# Mutating a minibinder against a methyltransferase DNA-binding domain

The target is a methylated-DNA-[protein]-cysteine S-methyltransferase DNA binding domain-containing protein from the Terrabacteria group: MDSFFQRVFALVRQIPEGRVATYGQVARMIGEPRKARYVGFAVHQSPGVAGGVPCHRVVFKDGSLAPGFAFGGPEAQRTLLENEGVTFLPDGRVDMKACCWEA

The starting binder has 79 residues: SPKPMTKAERGALHREMMKELIPIKKKSKSAEETLAKAKKVLDKYEKKLLKKYKKKDAKELMDGVRETLAYLMNISKLQ

Predicted starting complex, target first:
Amino acid sequence: MDSFFQRVFALVRQIPEGRVATYGQVARMIGEPRKARYVGFAVHQSPGVAGGVPCHRVVFKDGSLAPGFAFGGPEAQRTLLENEGVTFLPDGRVDMKACCWEA
Amino acid sequence: SPKPMTKAERGALHREMMKELIPIKKKSKSAEETLAKAKKVLDKYEKKLLKKYKKKDAKELMDGVRETLAYLMNISKLQ
């Protein structure tokens, strides 16, 4: 079992409904501040993981969404986030001032 | 004759269907009820889409929506 992936999944499960975290934020919080790209790989592989991983709550630093997000890309990710009360700027980015997780 | 589905159309249709499915998931008492009610909505959309769009595009969209619903149902237990 990949220890890094499991630490990413465990952290992402803690992101509250209605909040988002950045890939860099996740990396820093698991003690791997230089591995934001590898957090991206873990999140990309998380759909279908037993118990569920709310990978839609991980976004880029500027609030933009993943163009290759599973299940239908950024429109699916946006719909899931809006359902949880996440707000978006007019240009389609998450309102990070309002919605970024303060963990 | 059926036409290709654009990326913009796919995204808009995905959002439209999820806006109908999310209340069903929230109101239903069980996964079985959710899936039964969702099936009715999704069958309606699929019939319309197969008249307008190429079969491959319509099926890919419908599969993506079903997967998004399954994902949503799976993570709802984390709250």

The site spans the target's loop residues Pro47, Gly51 to Pro54, Phe69, Phe71 and Gly72, and its helical residues Cys55, His56, Glu75, Ala76, Thr79, Leu80 and Asn83. The binder faces it with helices 1 and 3, and all mutations are the binder's. Every structure and every effect on binding here is computed, not measured.

## Trial 1: p.Tyr71Trp + p.Leu78Lys

In helix 3, binder Tyr71 hydrogen-bonds to the target's Val53, Cys55 and His56 backbone and His56 side chain, and nestles against target Phe71 and Leu80. Binder Leu78 touches target Pro54. What do a larger ring and a charge do?

Result: The variant underperforms badly in silico, with no reliable placement. Tryptophan lacks the hydroxyl and may be too bulky, though lysine could contribute.

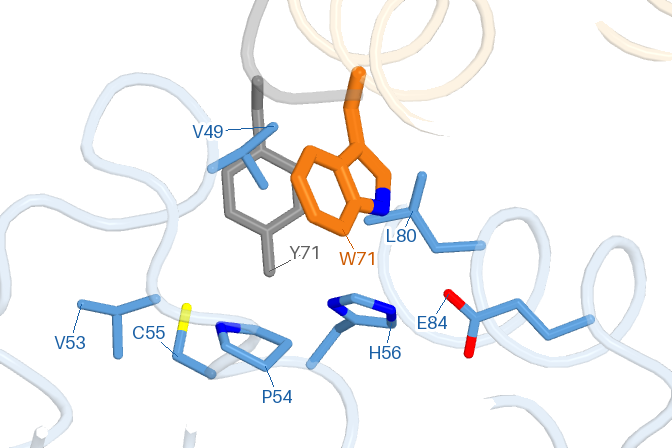
Binder p.Tyr71Trp near target Val53, Cys55 and His56, with the old side chain gray, the new orange and target residues blue. Dashes in these pictures mark polar contacts in a single prediction; the description keeps to bonds found in a majority of the models.

## Trial 2: p.Lys19Asn + p.Gly64Ser

Binder Lys19, in helix 1, has no lasting partner; Gly64, in helix 3, grazes target Phe71. Will small polar residues help?

Result: The pair ties in silico and is dropped. Ser64 hydrogen-bonds to target Phe71's backbone, but binder Lys26 loses its bond to target Asn83, perhaps an even trade.

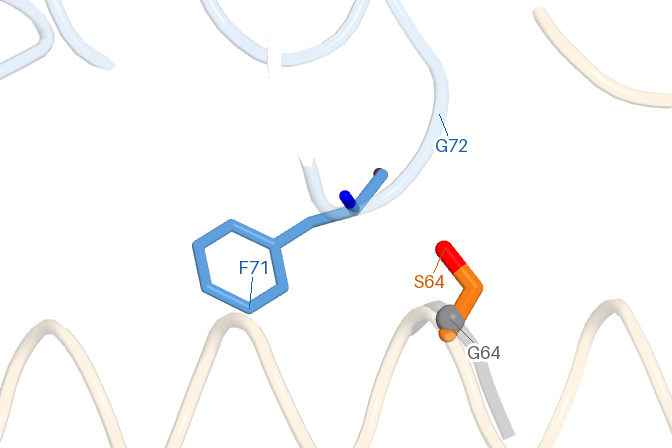
Binder p.Gly64Ser beside target Phe71 and Gly72.

## Trial 3: p.His14Val + p.Lys19Asn + p.Asn74Ser

Binder His14, in helix 1, hydrogen-bonds to target Phe71's backbone and touches Ala76. Binder Lys19 is unpartnered, and Asn74, in helix 3, skims target Val49, Gly51 and Gly52. What if all three shrink?

Result: The trio outperforms the start by far in silico and is kept. Val14 meets target Glu75 and Ala76, while Asn19 and Ser74 make only faint contacts. Binder Ile22 gains target Thr79 and Leu80, and binder Thr68 trades Leu80 for a bond to target Gly72's backbone. Smaller residues may seat the helices better, but no single mutation can be credited.

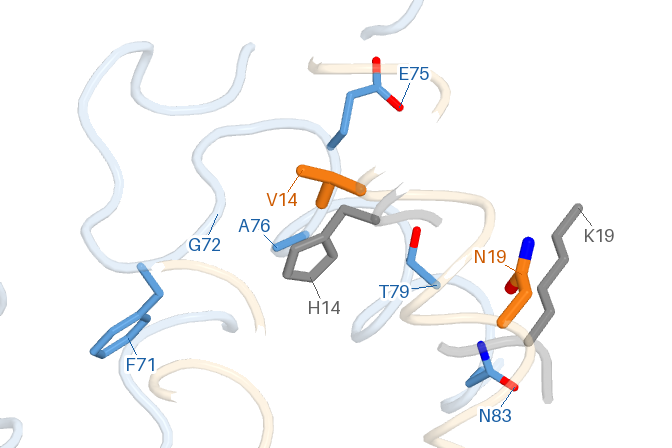
Binder p.His14Val + p.Lys19Asn near target Glu75, Ala76, Thr79 and Asn83.

## Trial 4: p.Arg15Ile + p.Tyr71Phe

Binder Arg15, in helix 1, forms a salt bridge with target Glu75, while Tyr71 bonds around target His56. Can nonpolar contact replace both?

Result: In silico, it underperforms heavily. Ile15 still touches target Glu75, and the new ring lies against target Pro47, Pro54, His56, Phe71 and Leu80. The lost salt bridge and hydrogen bonds are both plausible causes.

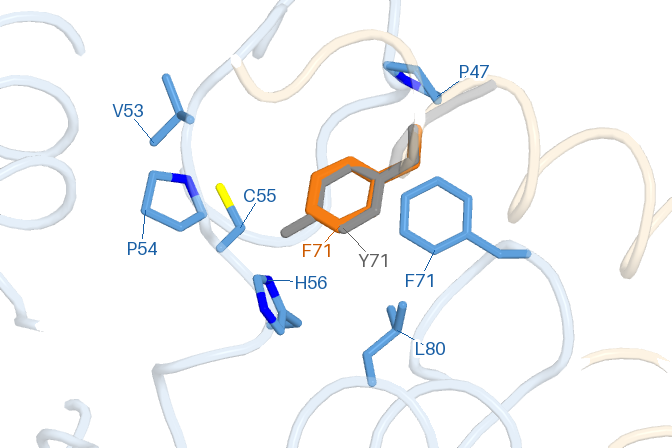
Binder p.Tyr71Phe among target Pro54, His56, Phe71 and Leu80.

## Trial 5: p.Arg15Leu + p.Lys26Tyr + p.Tyr71Met

Binder Arg15 pairs with target Glu75, Lys26 in helix 1 bonds to target Asn83's backbone, and Tyr71 to target His56. How do greasier replacements fare?

Result: They underperform severely in silico, yielding no trustworthy complex. Removing three polar attachments together may be too much.

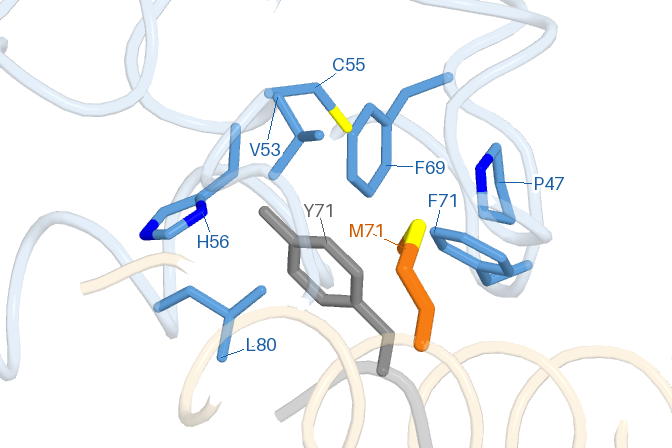
Binder p.Tyr71Met, overlaid on the earlier design's pose, near target Cys55, His56 and Leu80.

## Trial 6: p.Glu67Gly + p.Tyr71Ala

Binder Glu67, in helix 3, and Tyr71 both lean on target Phe71. What happens when they are pared back?

Result: The design underperforms by a wide margin in silico. Ala71 retains only target Phe71, and Gly67 makes glancing contacts. The tyrosine's bonds vanish, and glycine may also loosen the helix.

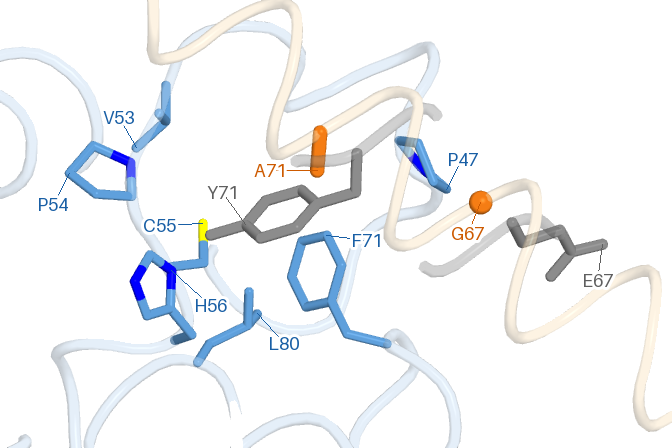
Binder p.Glu67Gly + p.Tyr71Ala near target Pro47, His56 and Phe71.

## Trial 7: p.Lys26His + p.Glu67Lys + p.Tyr71Lys

Binder Lys26 bonds to target Asn83, Glu67 touches target Phe71, and Tyr71 bonds around target His56. Can histidine and two lysines stand in?

Result: This set greatly underperforms in silico, and its position is uncertain. Burying lysine's charge in the tyrosine's place is probably costly, though that mutation is not isolated.

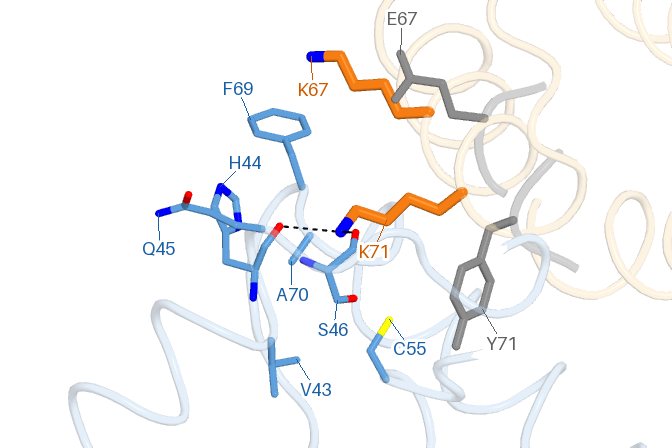
Binder p.Glu67Lys + p.Tyr71Lys with target Val43 to Ser46, Cys55 and Phe69.

## Trial 8: p.Arg15Tyr + p.Leu78Met + p.Gln79Ile

Binder Arg15 pairs with target Glu75, Leu78 touches target Arg13, Gly52 and Pro54, and terminal Gln79 has no regular contact. Is an aromatic ring a match for arginine?

Result: The variant underperforms in silico. Tyr15 lies along target Glu75, Arg78 and Thr79 and hydrogen-bonds to Glu82; Met78 keeps leucine's partners and Ile79 finds none. Broader contact seemingly cannot repay the salt bridge.

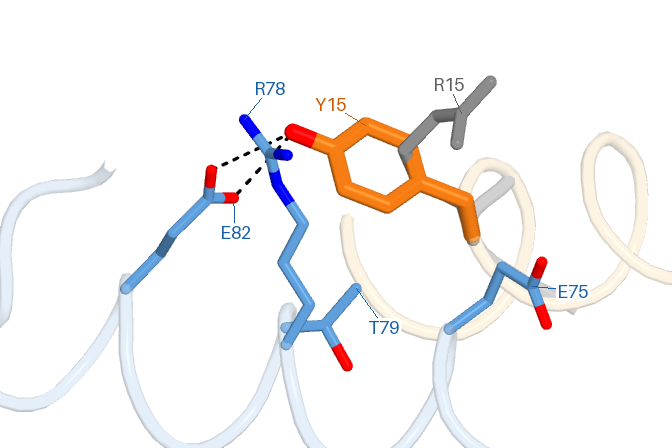
Binder p.Arg15Tyr beside target Glu75, Arg78, Thr79 and Glu82.

## Trial 9: p.Asn19Asp + p.Leu72Glu + p.Ile75Val

Binder Asn19 brushes target Thr79 and Asn83. In helix 3, Leu72 touches target Leu80, and Ile75 target Gly52. Are two acids and a shorter branch tolerated?

Result: In silico, the combination underperforms sharply. Glu72 presses a charge against nonpolar target Leu80, a likely penalty. Val75 shifts to target Pro54, and binder Arg15 loses its salt bridge.

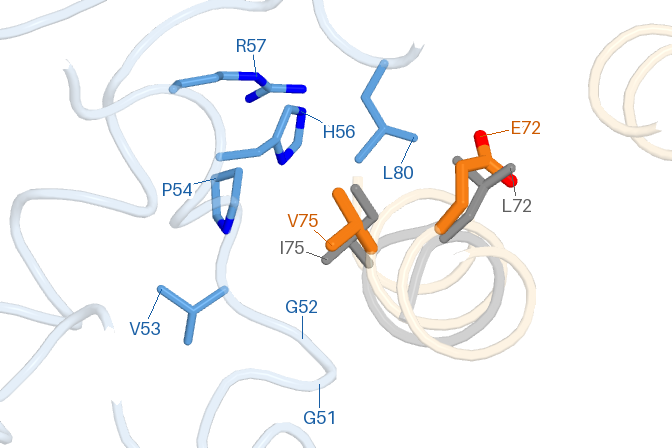
Binder p.Leu72Glu + p.Ile75Val near target Gly52, Pro54 and Leu80.

## Trial 10: p.Ser74Ala + p.Gln79Asp

Binder Ser74 skims target Gly51 and Gly52, while Gln79 is free. Do such peripheral positions matter?

Result: The pair underperforms in silico. Ala74 just reaches target Gly52, and Asp79 lies near target Glu17, where like charges may repel.

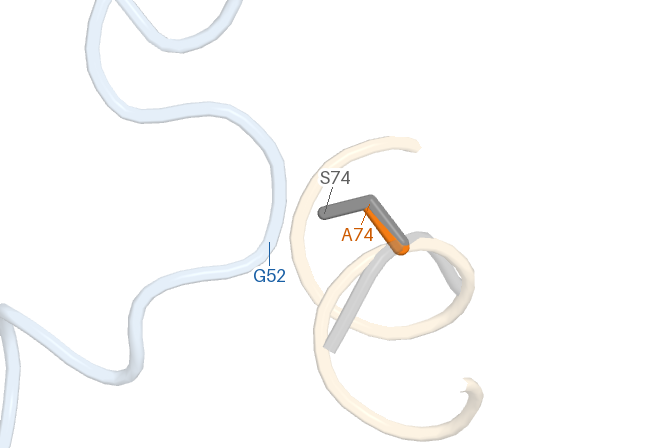
Binder p.Ser74Ala beside target Gly52.

## Trial 11: p.Ile22Val + p.Leu78Lys + p.Gln79Ser

Binder Ile22, in helix 1, covers target Thr79, Leu80 and Asn83. Binder Leu78 touches target Arg13, Gly52 and Pro54; Gln79 is unengaged. What follows from less hydrophobic bulk?

Result: This design underperforms in silico. Val22 keeps only target Asn83, and neither Lys78 nor Ser79 settles against anything. Lost nonpolar contact is the likely reason.

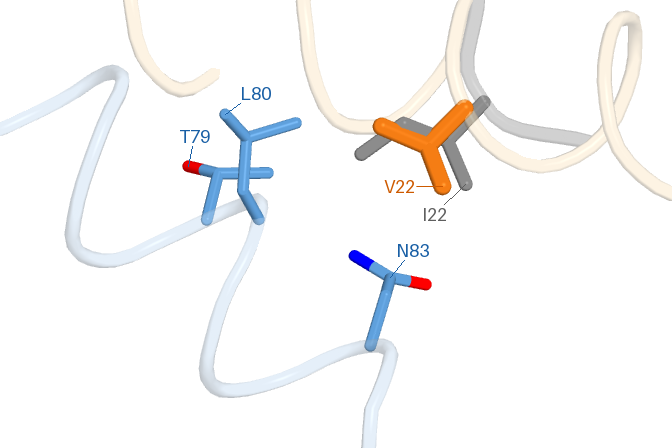
Binder p.Ile22Val near target Thr79, Leu80 and Asn83.

## Trial 12: p.Gly11Asp + p.Met18Val

In helix 1, binder Gly11 grazes target Glu75, and Met18 rests on target Thr79. How do an acid and a compact branch fare?

Result: They outperform the best design so far in silico and are carried forward. Val18 meets target Ala76 and Thr79, and binder Asn19 gains a bond to target Asn83, though binder Ile22 and Thr68 each lose a contact. Asp11 touches like-charged target Glu75, so improved fit may outweigh repulsion.

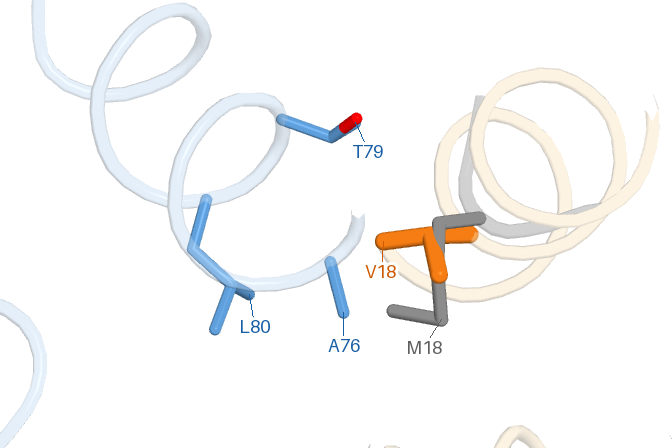
Binder p.Met18Val near target Ala76, Thr79 and Leu80.

## Trial 13: p.Val18Leu + p.Glu67Arg

Binder Val18 touches target Ala76 and Thr79; Glu67 now only skims target Phe71 and Gly72. Does extra length help?

Result: The variant draws level in silico and is not kept. Leu18 has valine's partners, and Arg67 leans on target Phe71, while binder Thr68 loses its bond to that residue's backbone. Gains and losses may cancel.

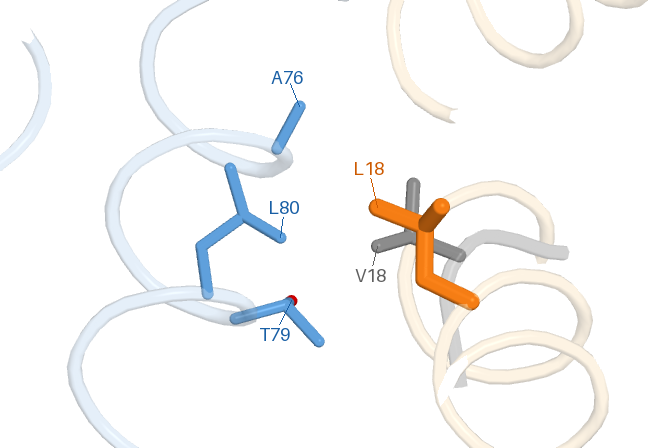
Binder p.Val18Leu near target Ala76, Thr79 and Leu80.

## Trial 14: p.Arg15Val + p.Lys26Pro + p.Gln79Asn

Binder Arg15 now bridges target Glu75 and Glu82. Binder Lys26 brushes target Asn83, and Gln79 target Glu17 and Arg57. What do shorter residues do here?

Result: They underperform drastically in silico. The binder shifts, Val15 cannot form salt bridges, and binder Asn19 loses its bond to target Asn83. Proline may also distort helix 1.

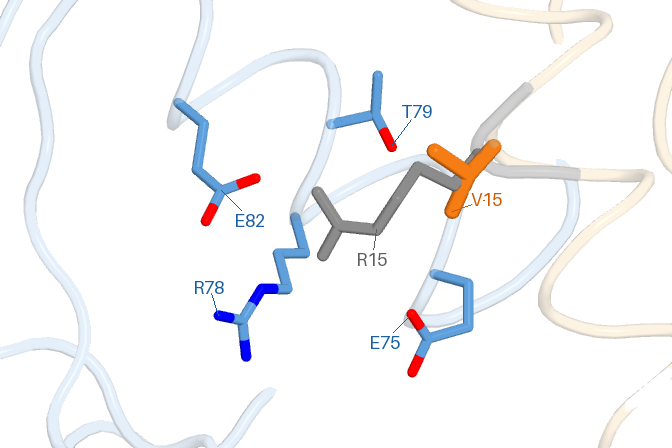
Binder p.Arg15Val near target Glu75, Thr79 and Glu82.

## Trial 15: p.Tyr71Met + p.Lys77Tyr

Binder Tyr71 bonds to target Val53, Cys55 and His56, while Lys77, in helix 3, has no partner. How does methionine do in this company?

Result: It underperforms in silico, though less steeply than in trial 5. Met71 touches target His56 and Leu80 without hydrogen bonds, and Tyr77 stays unengaged. The missing hydroxyl is again the likely cost.

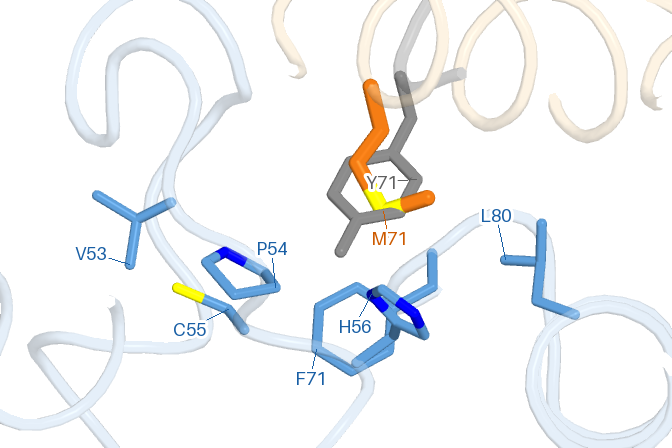
Binder p.Tyr71Met among target Val53, Cys55, His56 and Leu80.

## Trial 16: p.Lys25Val + p.Glu67Met

Binder Lys25, in helix 1, is unpartnered, and Glu67 skims target Phe71 and Gly72. What does removing both charges do?

Result: The pair outperforms the best design so far in silico and is retained. Met67 settles against target Phe69 and Gly72, plausibly suiting this aromatic loop better than an acid. Val25 makes no lasting contact, but an indirect contribution remains possible.

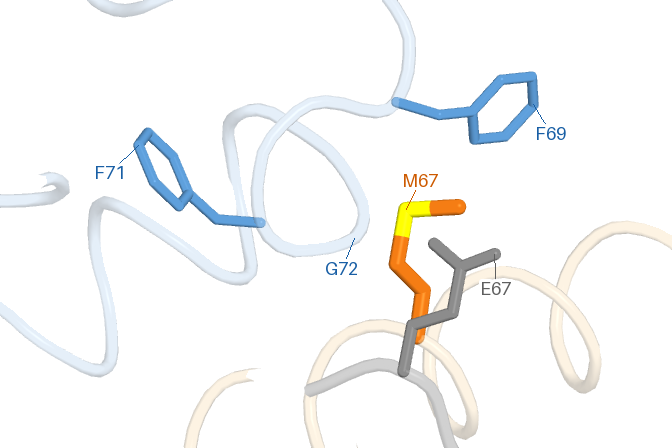
Binder p.Glu67Met beside target Phe69, Phe71 and Gly72.

## What this target wants

The best design overall combines trials 3, 12 and 16: SPKPMTKAERDALVREMVNELIPIVKKSKSAEETLAKAKKVLDKYEKKLLKKYKKKDAKELMDGVRMTLAYLMSISKLQ

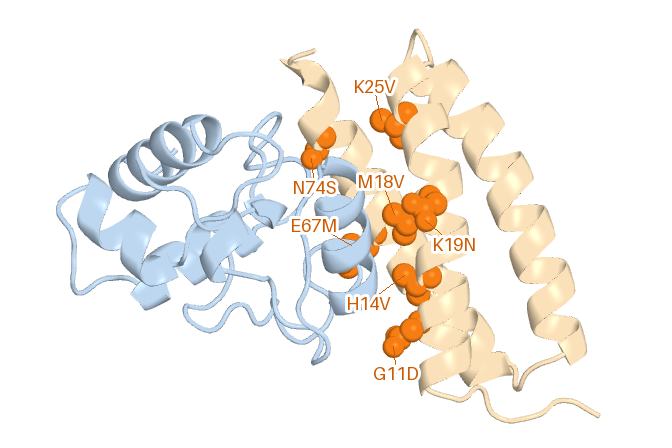
The final complex, with the target pale blue, the binder pale orange and side chains that differ from the start as orange spheres.

This design far outperforms the start in silico, with a confidently predicted interface. The predictions favor binder Tyr71, combining a ring against target Phe71 and Leu80 with hydrogen bonds around His56, and binder Arg15, pairing with target Glu75. Every variant replacing either underperforms, although always alongside other mutations.

Around them, the predictions favor nonpolar binder residues: Val14 and Val18 over target Ala76, Ile22 and Leu72 against target Leu80, Met67 beside target Phe69, and Ile75 at target Gly52. Small polar binder residues Thr68 and Ser74 sit close enough to bond to the target's loop backbone. More tentatively, the predictions argue against charges at binder positions 71, 72 and 78, an acid at 79, shortening Ile22, and proline at 26.